The starting design is a nanobody set against the BRCT domain of DNA ligase from Campylobacter curvus.

Target sequence: ITQNAFSGKSVVITGTLSRPRDEIKAELEGYGAKVVGSVSKKTDFVLAGSNAGSKLQKAVELGVRVIDEGEFERLKLEI

Starting nanobody: EVQLVESGGGLVQAGGSLRLSCVASGITVATYLLAWYRQPPGNERDWVATIWGDYINYADSVKGRFTVSRDNAKNTLYLQMNSLEPEDTATYYCWDNRNQIWGQGTLVTVSS

Here is the predicted structure of the unmutated complex.
């Protein structure tokens, strides 16, 4: 199994993304990620679109890494 | 290598102003999620402000008094602090979310 940036990671999706949230969720799960609904200290990263709200704020307060769609697309190219 | 270097701290009287700087290398302040935190003496590190592209947000305790900004040409993040109060006394840190890197901190002391 090829190691990638998403395998075994817990991920929260927040904000408005360029593609439907369910589509991005399925894609992340296909790479081996676990998509969860709440940000906690156990969350590996938050994928944030535009107008990200309280979940983005919570990620910052908890020190959880945040990536945007551009970084998500870049990491996918490395798979 | 990613580095964040804060400066501009010092002693200031209540009601005064200071501007803190965070000079970054190894990242681009224009596009990275950067934040200011502060750690009051004997307390935990508290979030102060975030900037990420056009997104800017502040802790309730500093809204209207503090302004975060950046100078992309100098790759520098700023925190303008106005109407300072003794409760603002803390070590202020710049933080790079993506790499999980902190600066060394700069001490701000607000005297009454």
């Amino acid at each position: 199994i090829t190691q990638n940036a998403f395998s075994g990671k817990s991920v929260v999706i927040t904000g408005t993304l360029s593609r439907p949230r369910d589509e991005i969720k399925a894609e992340l799960e296909g790479y081996g990620a676990k998509v969860v609904g709440s940000v906690s200290k156990k969350t590996d990263f938050v994928l944030a679109g535009s107008n990200a709200g309280s979940k983005l704020q919570k990620a910052v307060e908890l020190g959880v890494r945040v990536i945007d769609e551009g970084e998500f697309e870049r990491l996918k190219l490395e798979i | 290598e990613v580095q964040l270097v804060e400066s501009g701290g010092g002693l200031v009287q209540a009601g005064g102003s200071l501007r803190l700087s965070c000079v970054a290398s190894g990242i681009t302040v224009a596009t990275y999620l950067l934040a200011w935190y502060r750690q009051p003496p004997g307390n935990e590190r508290d979030w102060v402000a975030t900037i990420w592209g056009d997104y800017i947000n502040y802790a309730d305790s500093v809204k209207g008094r503090f302004t975060v900004s950046r100078d992309n040409a100098k790759n520098t993040l700023y925190l303008q602090m106005n109407s300072l109060e003794p409760e603002d006394t803390a070590t202020y840190y710049c933080w790079d979310n993506r790499n999980q890197i902190w600066g060394q901190g700069t001490l701000v002391t607000v005297s009454s």

Numbering runs sequentially along each chain, without an antibody scheme. All structures and outcomes here are computed, so every statement about binding is a prediction and not a measurement.

The nanobody covers a target helix bearing L56, Q57, V60 and E61, and the following loop, G63 to D68. Binder residues L33 (CDR1), W47 (framework) and T50 (CDR2) gather around target V60, whose backbone hydrogen-bonds to framework Y37. From CDR2, W52 and Y55 reach target L56, and N57 hydrogen-bonds to target Q57. CDR3 follows the loop, with N97, R98 and Q100 bonding to its backbone. Each step alters the current lead, the best design so far.

## Step 1: position 33

Swapping L to F at position 33 is predicted to weaken binding greatly. The leucine rests against target V60 and V66, but with phenylalanine the complex cannot be modelled reliably. The rigid ring may be too bulky here.

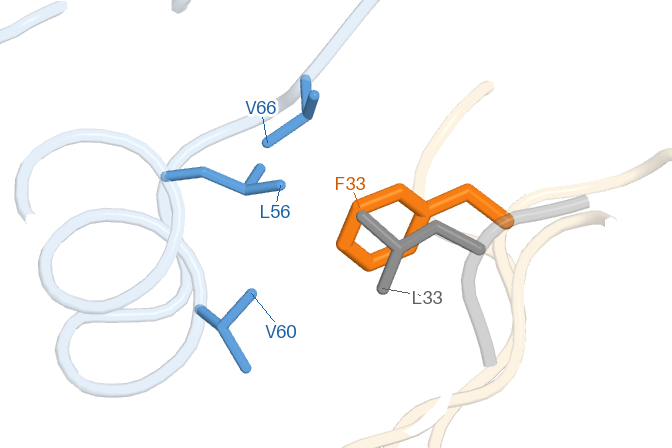
L to F at position 33 near target L56, V60 and V66, with the old side chain gray, the new one orange and target residues blue. The close-ups each come from a single predicted structure, whose polar contacts are dashed; the description keeps to bonds found in a majority of the models.

## Step 2: position 33

The calculation strongly disfavors L to S at position 33. No dependable arrangement emerges. Serine is short and polar, and presumably cannot replace leucine's hydrophobic contact with the target valines.

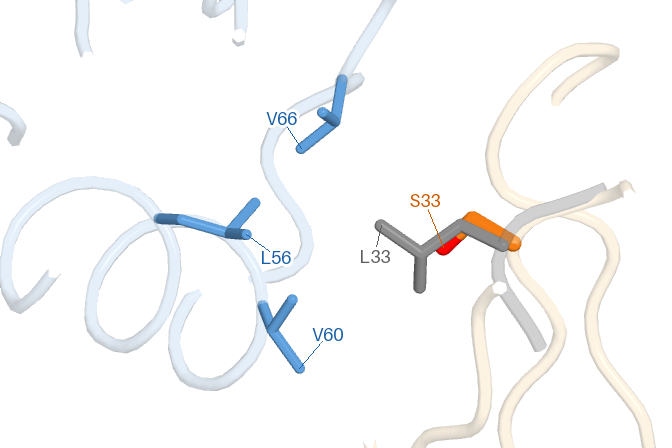
L to S at position 33, with target L56, V60 and V66.

## Step 3: position 98

With R to Y at position 98, the nanobody is predicted to bind better. Arginine forms a salt bridge with target E71 but also lies near the like charge of target R74. Tyrosine keeps the backbone bond to target R65, hydrogen-bonds to E71 and adds packing against target R65 and I67. Relieved repulsion and added packing probably outweigh the lost salt bridge. This design becomes the current lead.

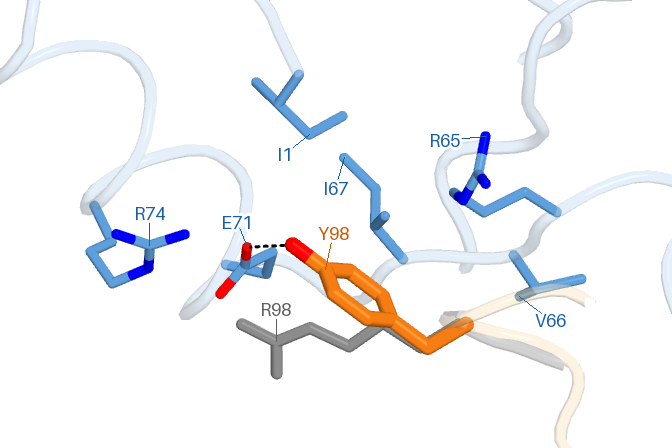
R to Y at position 98, with target R65, I67, E71 and R74.

## Step 4: position 97

Changing N to I at position 97 is predicted to make binding much worse. Asparagine hydrogen-bonds to the backbone of target V64 and V66, which an isoleucine side chain cannot do. That loss may explain why the modelled complex becomes uncertain.

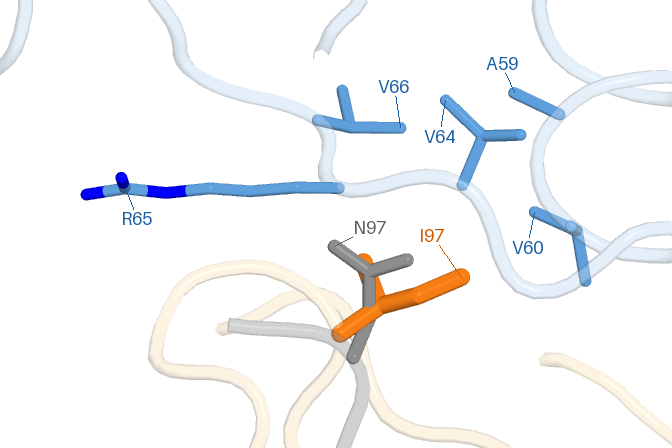
N to I at position 97, with target V64, R65 and V66.

## Step 5: position 98

Y to F at position 98 is heavily disfavored by the calculation. The ring still meets target I67 and E71, but without the hydroxyl, the hydrogen bond to E71 disappears. Binder Q100 also loses its bond to target G63 and takes over the ring's packing against target R65. The hydroxyl seems to help hold CDR3 in place.

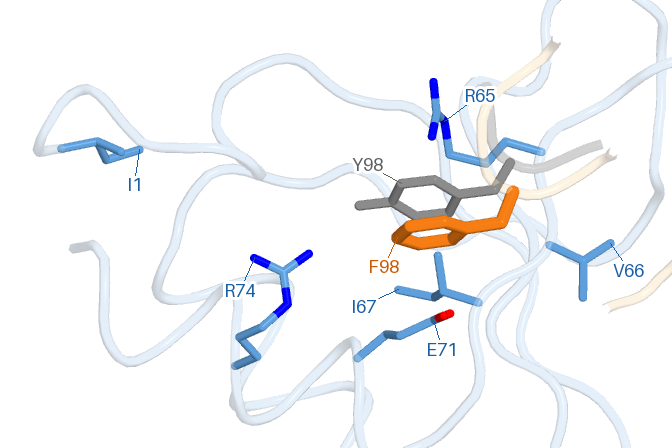
Y to F at position 98, with target R65, I67 and E71.

## Step 6: positions 50 and 97

Together, T to S at position 50 and N to D at position 97 are predicted to weaken binding sharply. No trustworthy complex results. Serine lacks a methyl group that may help threonine meet target V60, and aspartate cannot donate hydrogen bonds to the target backbone as asparagine can. Either swap could be responsible.

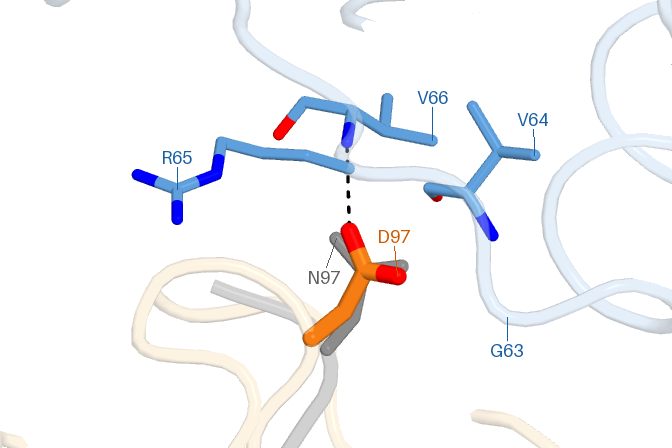
N to D at position 97, with target V64, R65 and V66.

## Step 7: position 33

After L to A at position 33, the design is predicted to bind far worse. Alanine makes no consistent contact with the target, leaving leucine's contacts with target V60 and V66 unreplaced. Being nonpolar is apparently not enough without the reach.

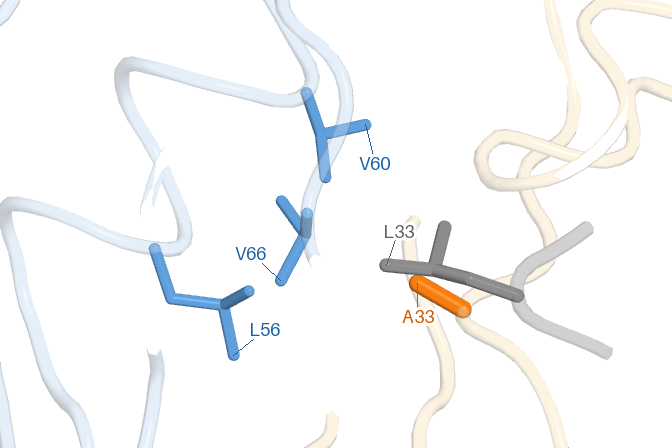
L to A at position 33, with target L56, V60 and V66.

## Step 8: position 98

The swap of Y to W at position 98 is predicted to weaken binding substantially. Tryptophan retains the backbone bond to target R65 and lies against target I67 and E71, but loses the hydrogen bond to E71 and the packing against R65. Its ring NH seems unable to stand in for the hydroxyl.

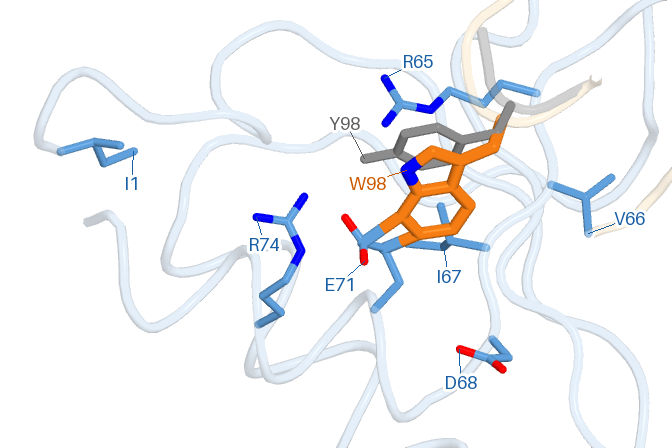
Y to W at position 98, with target R65, I67 and E71.

## Step 9: position 52

The calculation weighs heavily against W to H at position 52. Tryptophan spans target A48, L56, V66 and D68, whereas histidine leaves the nanobody's placement in doubt. A smaller, more polar ring probably covers this largely hydrophobic patch poorly.

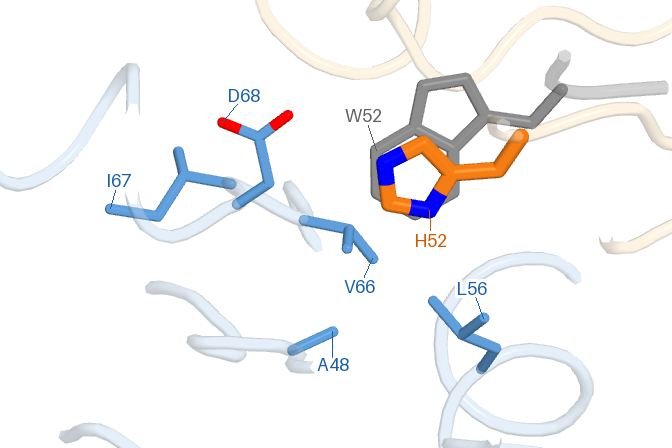
W to H at position 52, with target A48, L56, V66 and D68.

## Step 10: positions 33 and 55

Combining L to H at position 33 with Y to D at position 55 gives a design predicted to bind much worse. The model finds no reliable fit. Both swaps bring polar groups to hydrophobic partners, target V60 and V66 for the first and target L56 for the second, but their effects cannot be separated.

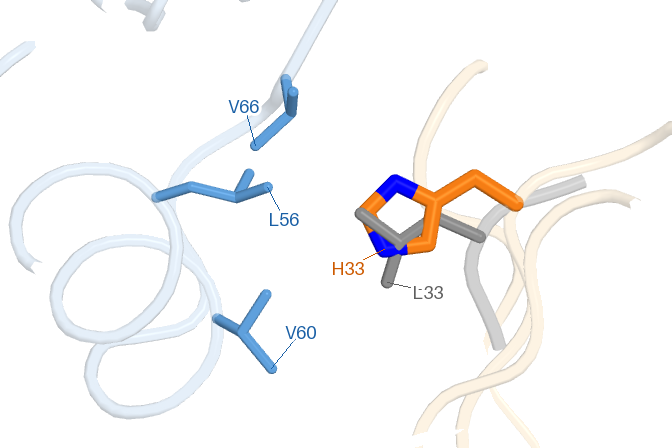
L to H at position 33, with target L56, V60 and V66.

## Step 11: position 99

N to K at position 99 is strongly disfavored by the calculation. Asparagine only grazes target R65, and lysine makes no lasting contact. Next door, however, binder Y98 loses its backbone bond to R65 and its packing against target I67. The harm seems indirect, perhaps through a shift in CDR3.

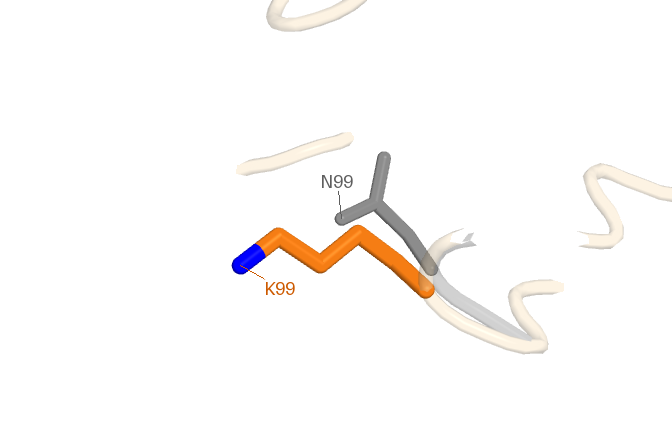
N to K at position 99, with no target residue near enough to be drawn.

## Step 12: position 97

Binding is predicted to weaken greatly with N to Y at position 97. The complex has no dependable model. Tyrosine can hydrogen-bond, but its large ring probably cannot put a polar group where asparagine's amide meets the backbone of target V64 and V66.

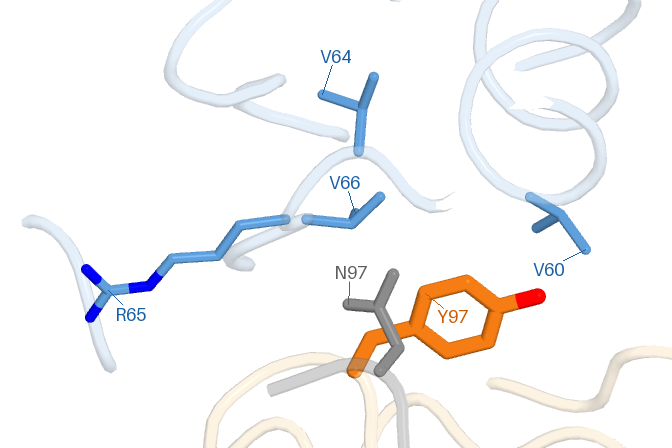
N to Y at position 97, with target V64, R65 and V66.

## Step 13: positions 50 and 97

The pair T to V at position 50 and N to I at position 97 is predicted to bind far worse. Valine keeps the contact with target V60. Isoleucine nestles against target V60, R65 and V66, but the backbone hydrogen bonds are gone. Binder W52 also loses target V66, and binder Q100 its bond to target G63. Since the isoleucine alone is heavily disfavored, it is the likelier cause.

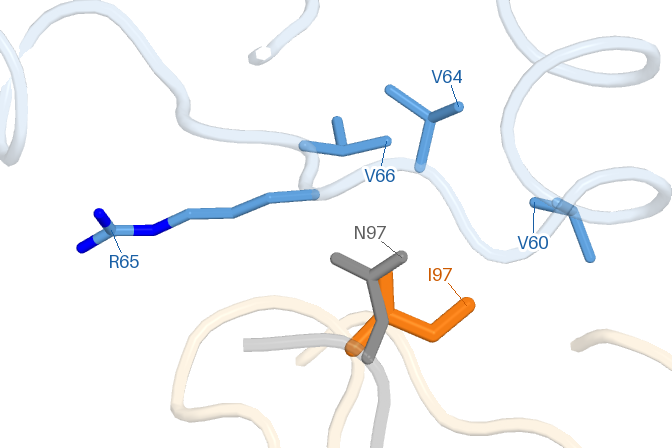
N to I at position 97, with target V60, V64, R65 and V66.

## Step 14: positions 50 and 55

The calculation favors T to F at position 50 together with Y to L at position 55. Threonine meets only target V60, while phenylalanine extends along the helix to target L56 and Q57 as well. Leucine just brushes L56, where the tyrosine packed against it. Wider coverage by the new ring is a plausible reason, though neither swap is tested alone. Both join Y98 in the current lead.

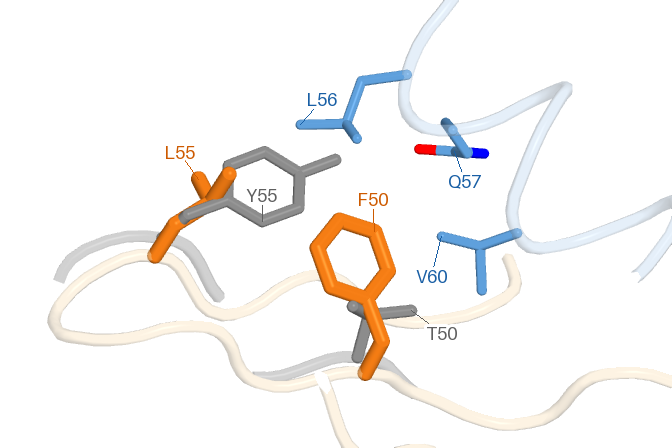
T to F at position 50 and Y to L at position 55, with target L56, Q57 and V60.

## Step 15: position 95

Swapping W to F at position 95 is predicted to strengthen binding. In the current lead, tryptophan lies against target G63, which phenylalanine only skims, and binder Y98 now loses its packing against target R65. These contacts do not explain the gain. The swap is carried forward.

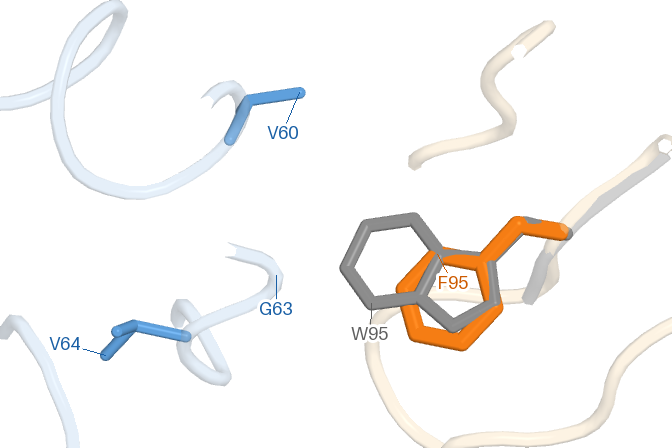
W to F at position 95, with target V60, G63 and V64.

## Step 16: positions 57 and 100

N to R at position 57 with Q to Y at position 100 is disfavored by the calculation. Binder position 57, by now hardly in contact with target Q57, remains marginal as arginine. Tyrosine keeps the hydrogen bond to the backbone of target G63 and adds a backbone bond and packing at target R65. The richer contacts do not account for the outcome, and neither swap can be singled out.

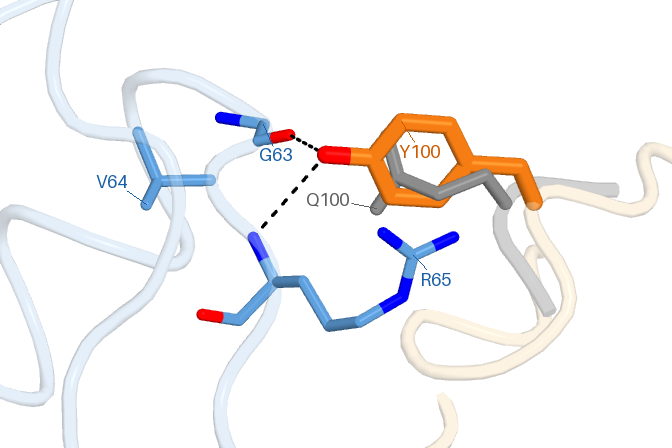
Q to Y at position 100, with target G63, V64 and R65.

## Step 17: positions 98 and 100

With Y to H at position 98 and Q to Y at position 100, the design is predicted to bind much worse. Histidine still hydrogen-bonds to target E71, but lacks the packing against target I67 and the hydrogen bond to target R74 that Y98 makes in the current lead. The new tyrosine keeps the bond to target G63. A bond to E71 may be insufficient by itself, although both swaps could contribute.

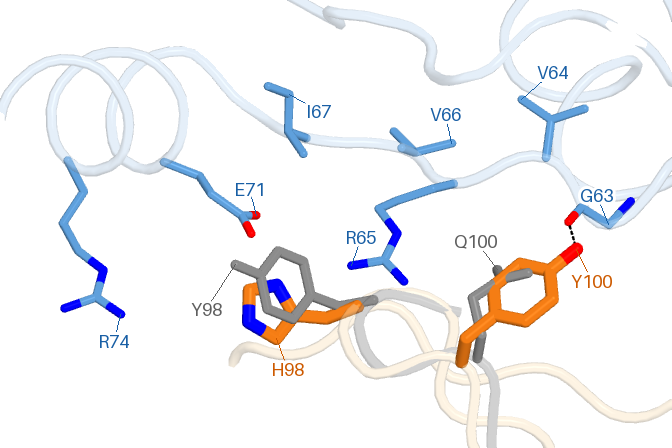
Y to H at position 98 and Q to Y at position 100, with target G63, I67, E71 and R74.

## The final design and what the predictions favor

The best design overall comes from step 15 and carries F50, L55, F95 and Y98. It is predicted to bind far better than the start, with a confidently modelled interface.

Final nanobody: EVQLVESGGGLVQAGGSLRLSCVASGITVATYLLAWYRQPPGNERDWVAFIWGDLINYADSVKGRFTVSRDNAKNTLYLQMNSLEPEDTATYYCFDNYNQIWGQGTLVTVSS

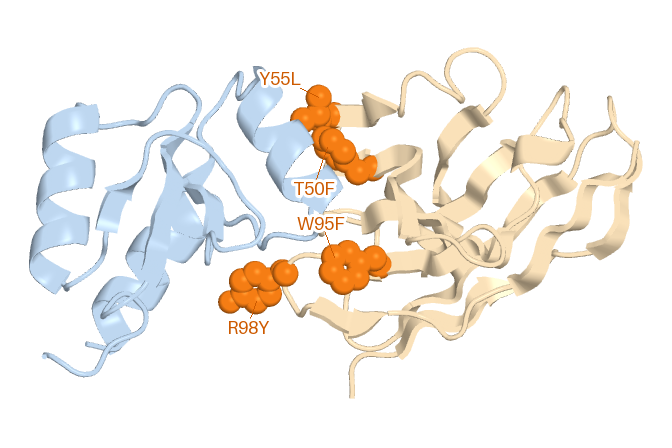
The final complex, with the target pale blue, the binder pale orange and side chains that differ from the start as orange spheres.

The predictions favor close hydrophobic cover over target L56, V60 and V66. Binder position 33 suits a medium aliphatic side chain, with leucine preferred to both smaller and aromatic replacements. Position 52 suits tryptophan's broad ring, and F50 is favored in company with L55. Framework W47 and Y37 complete the contact with the helix.

Along the target loop, the predictions favor hydrogen bonds to the backbone, from the compact amide of binder N97 and from Q100. At binder position 98 they favor tyrosine, which combines packing against target I67 with hydrogen bonds to target E71 and R74. Phenylalanine is preferred to tryptophan at binder position 95, for unclear reasons.

The changes to avoid, by these calculations, are polar side chains against the hydrophobic patch, loss of the amide at binder position 97 or the tyrosine at 98, and lysine at 99, which appears to unsettle its neighbor despite lying at the margin of the interface.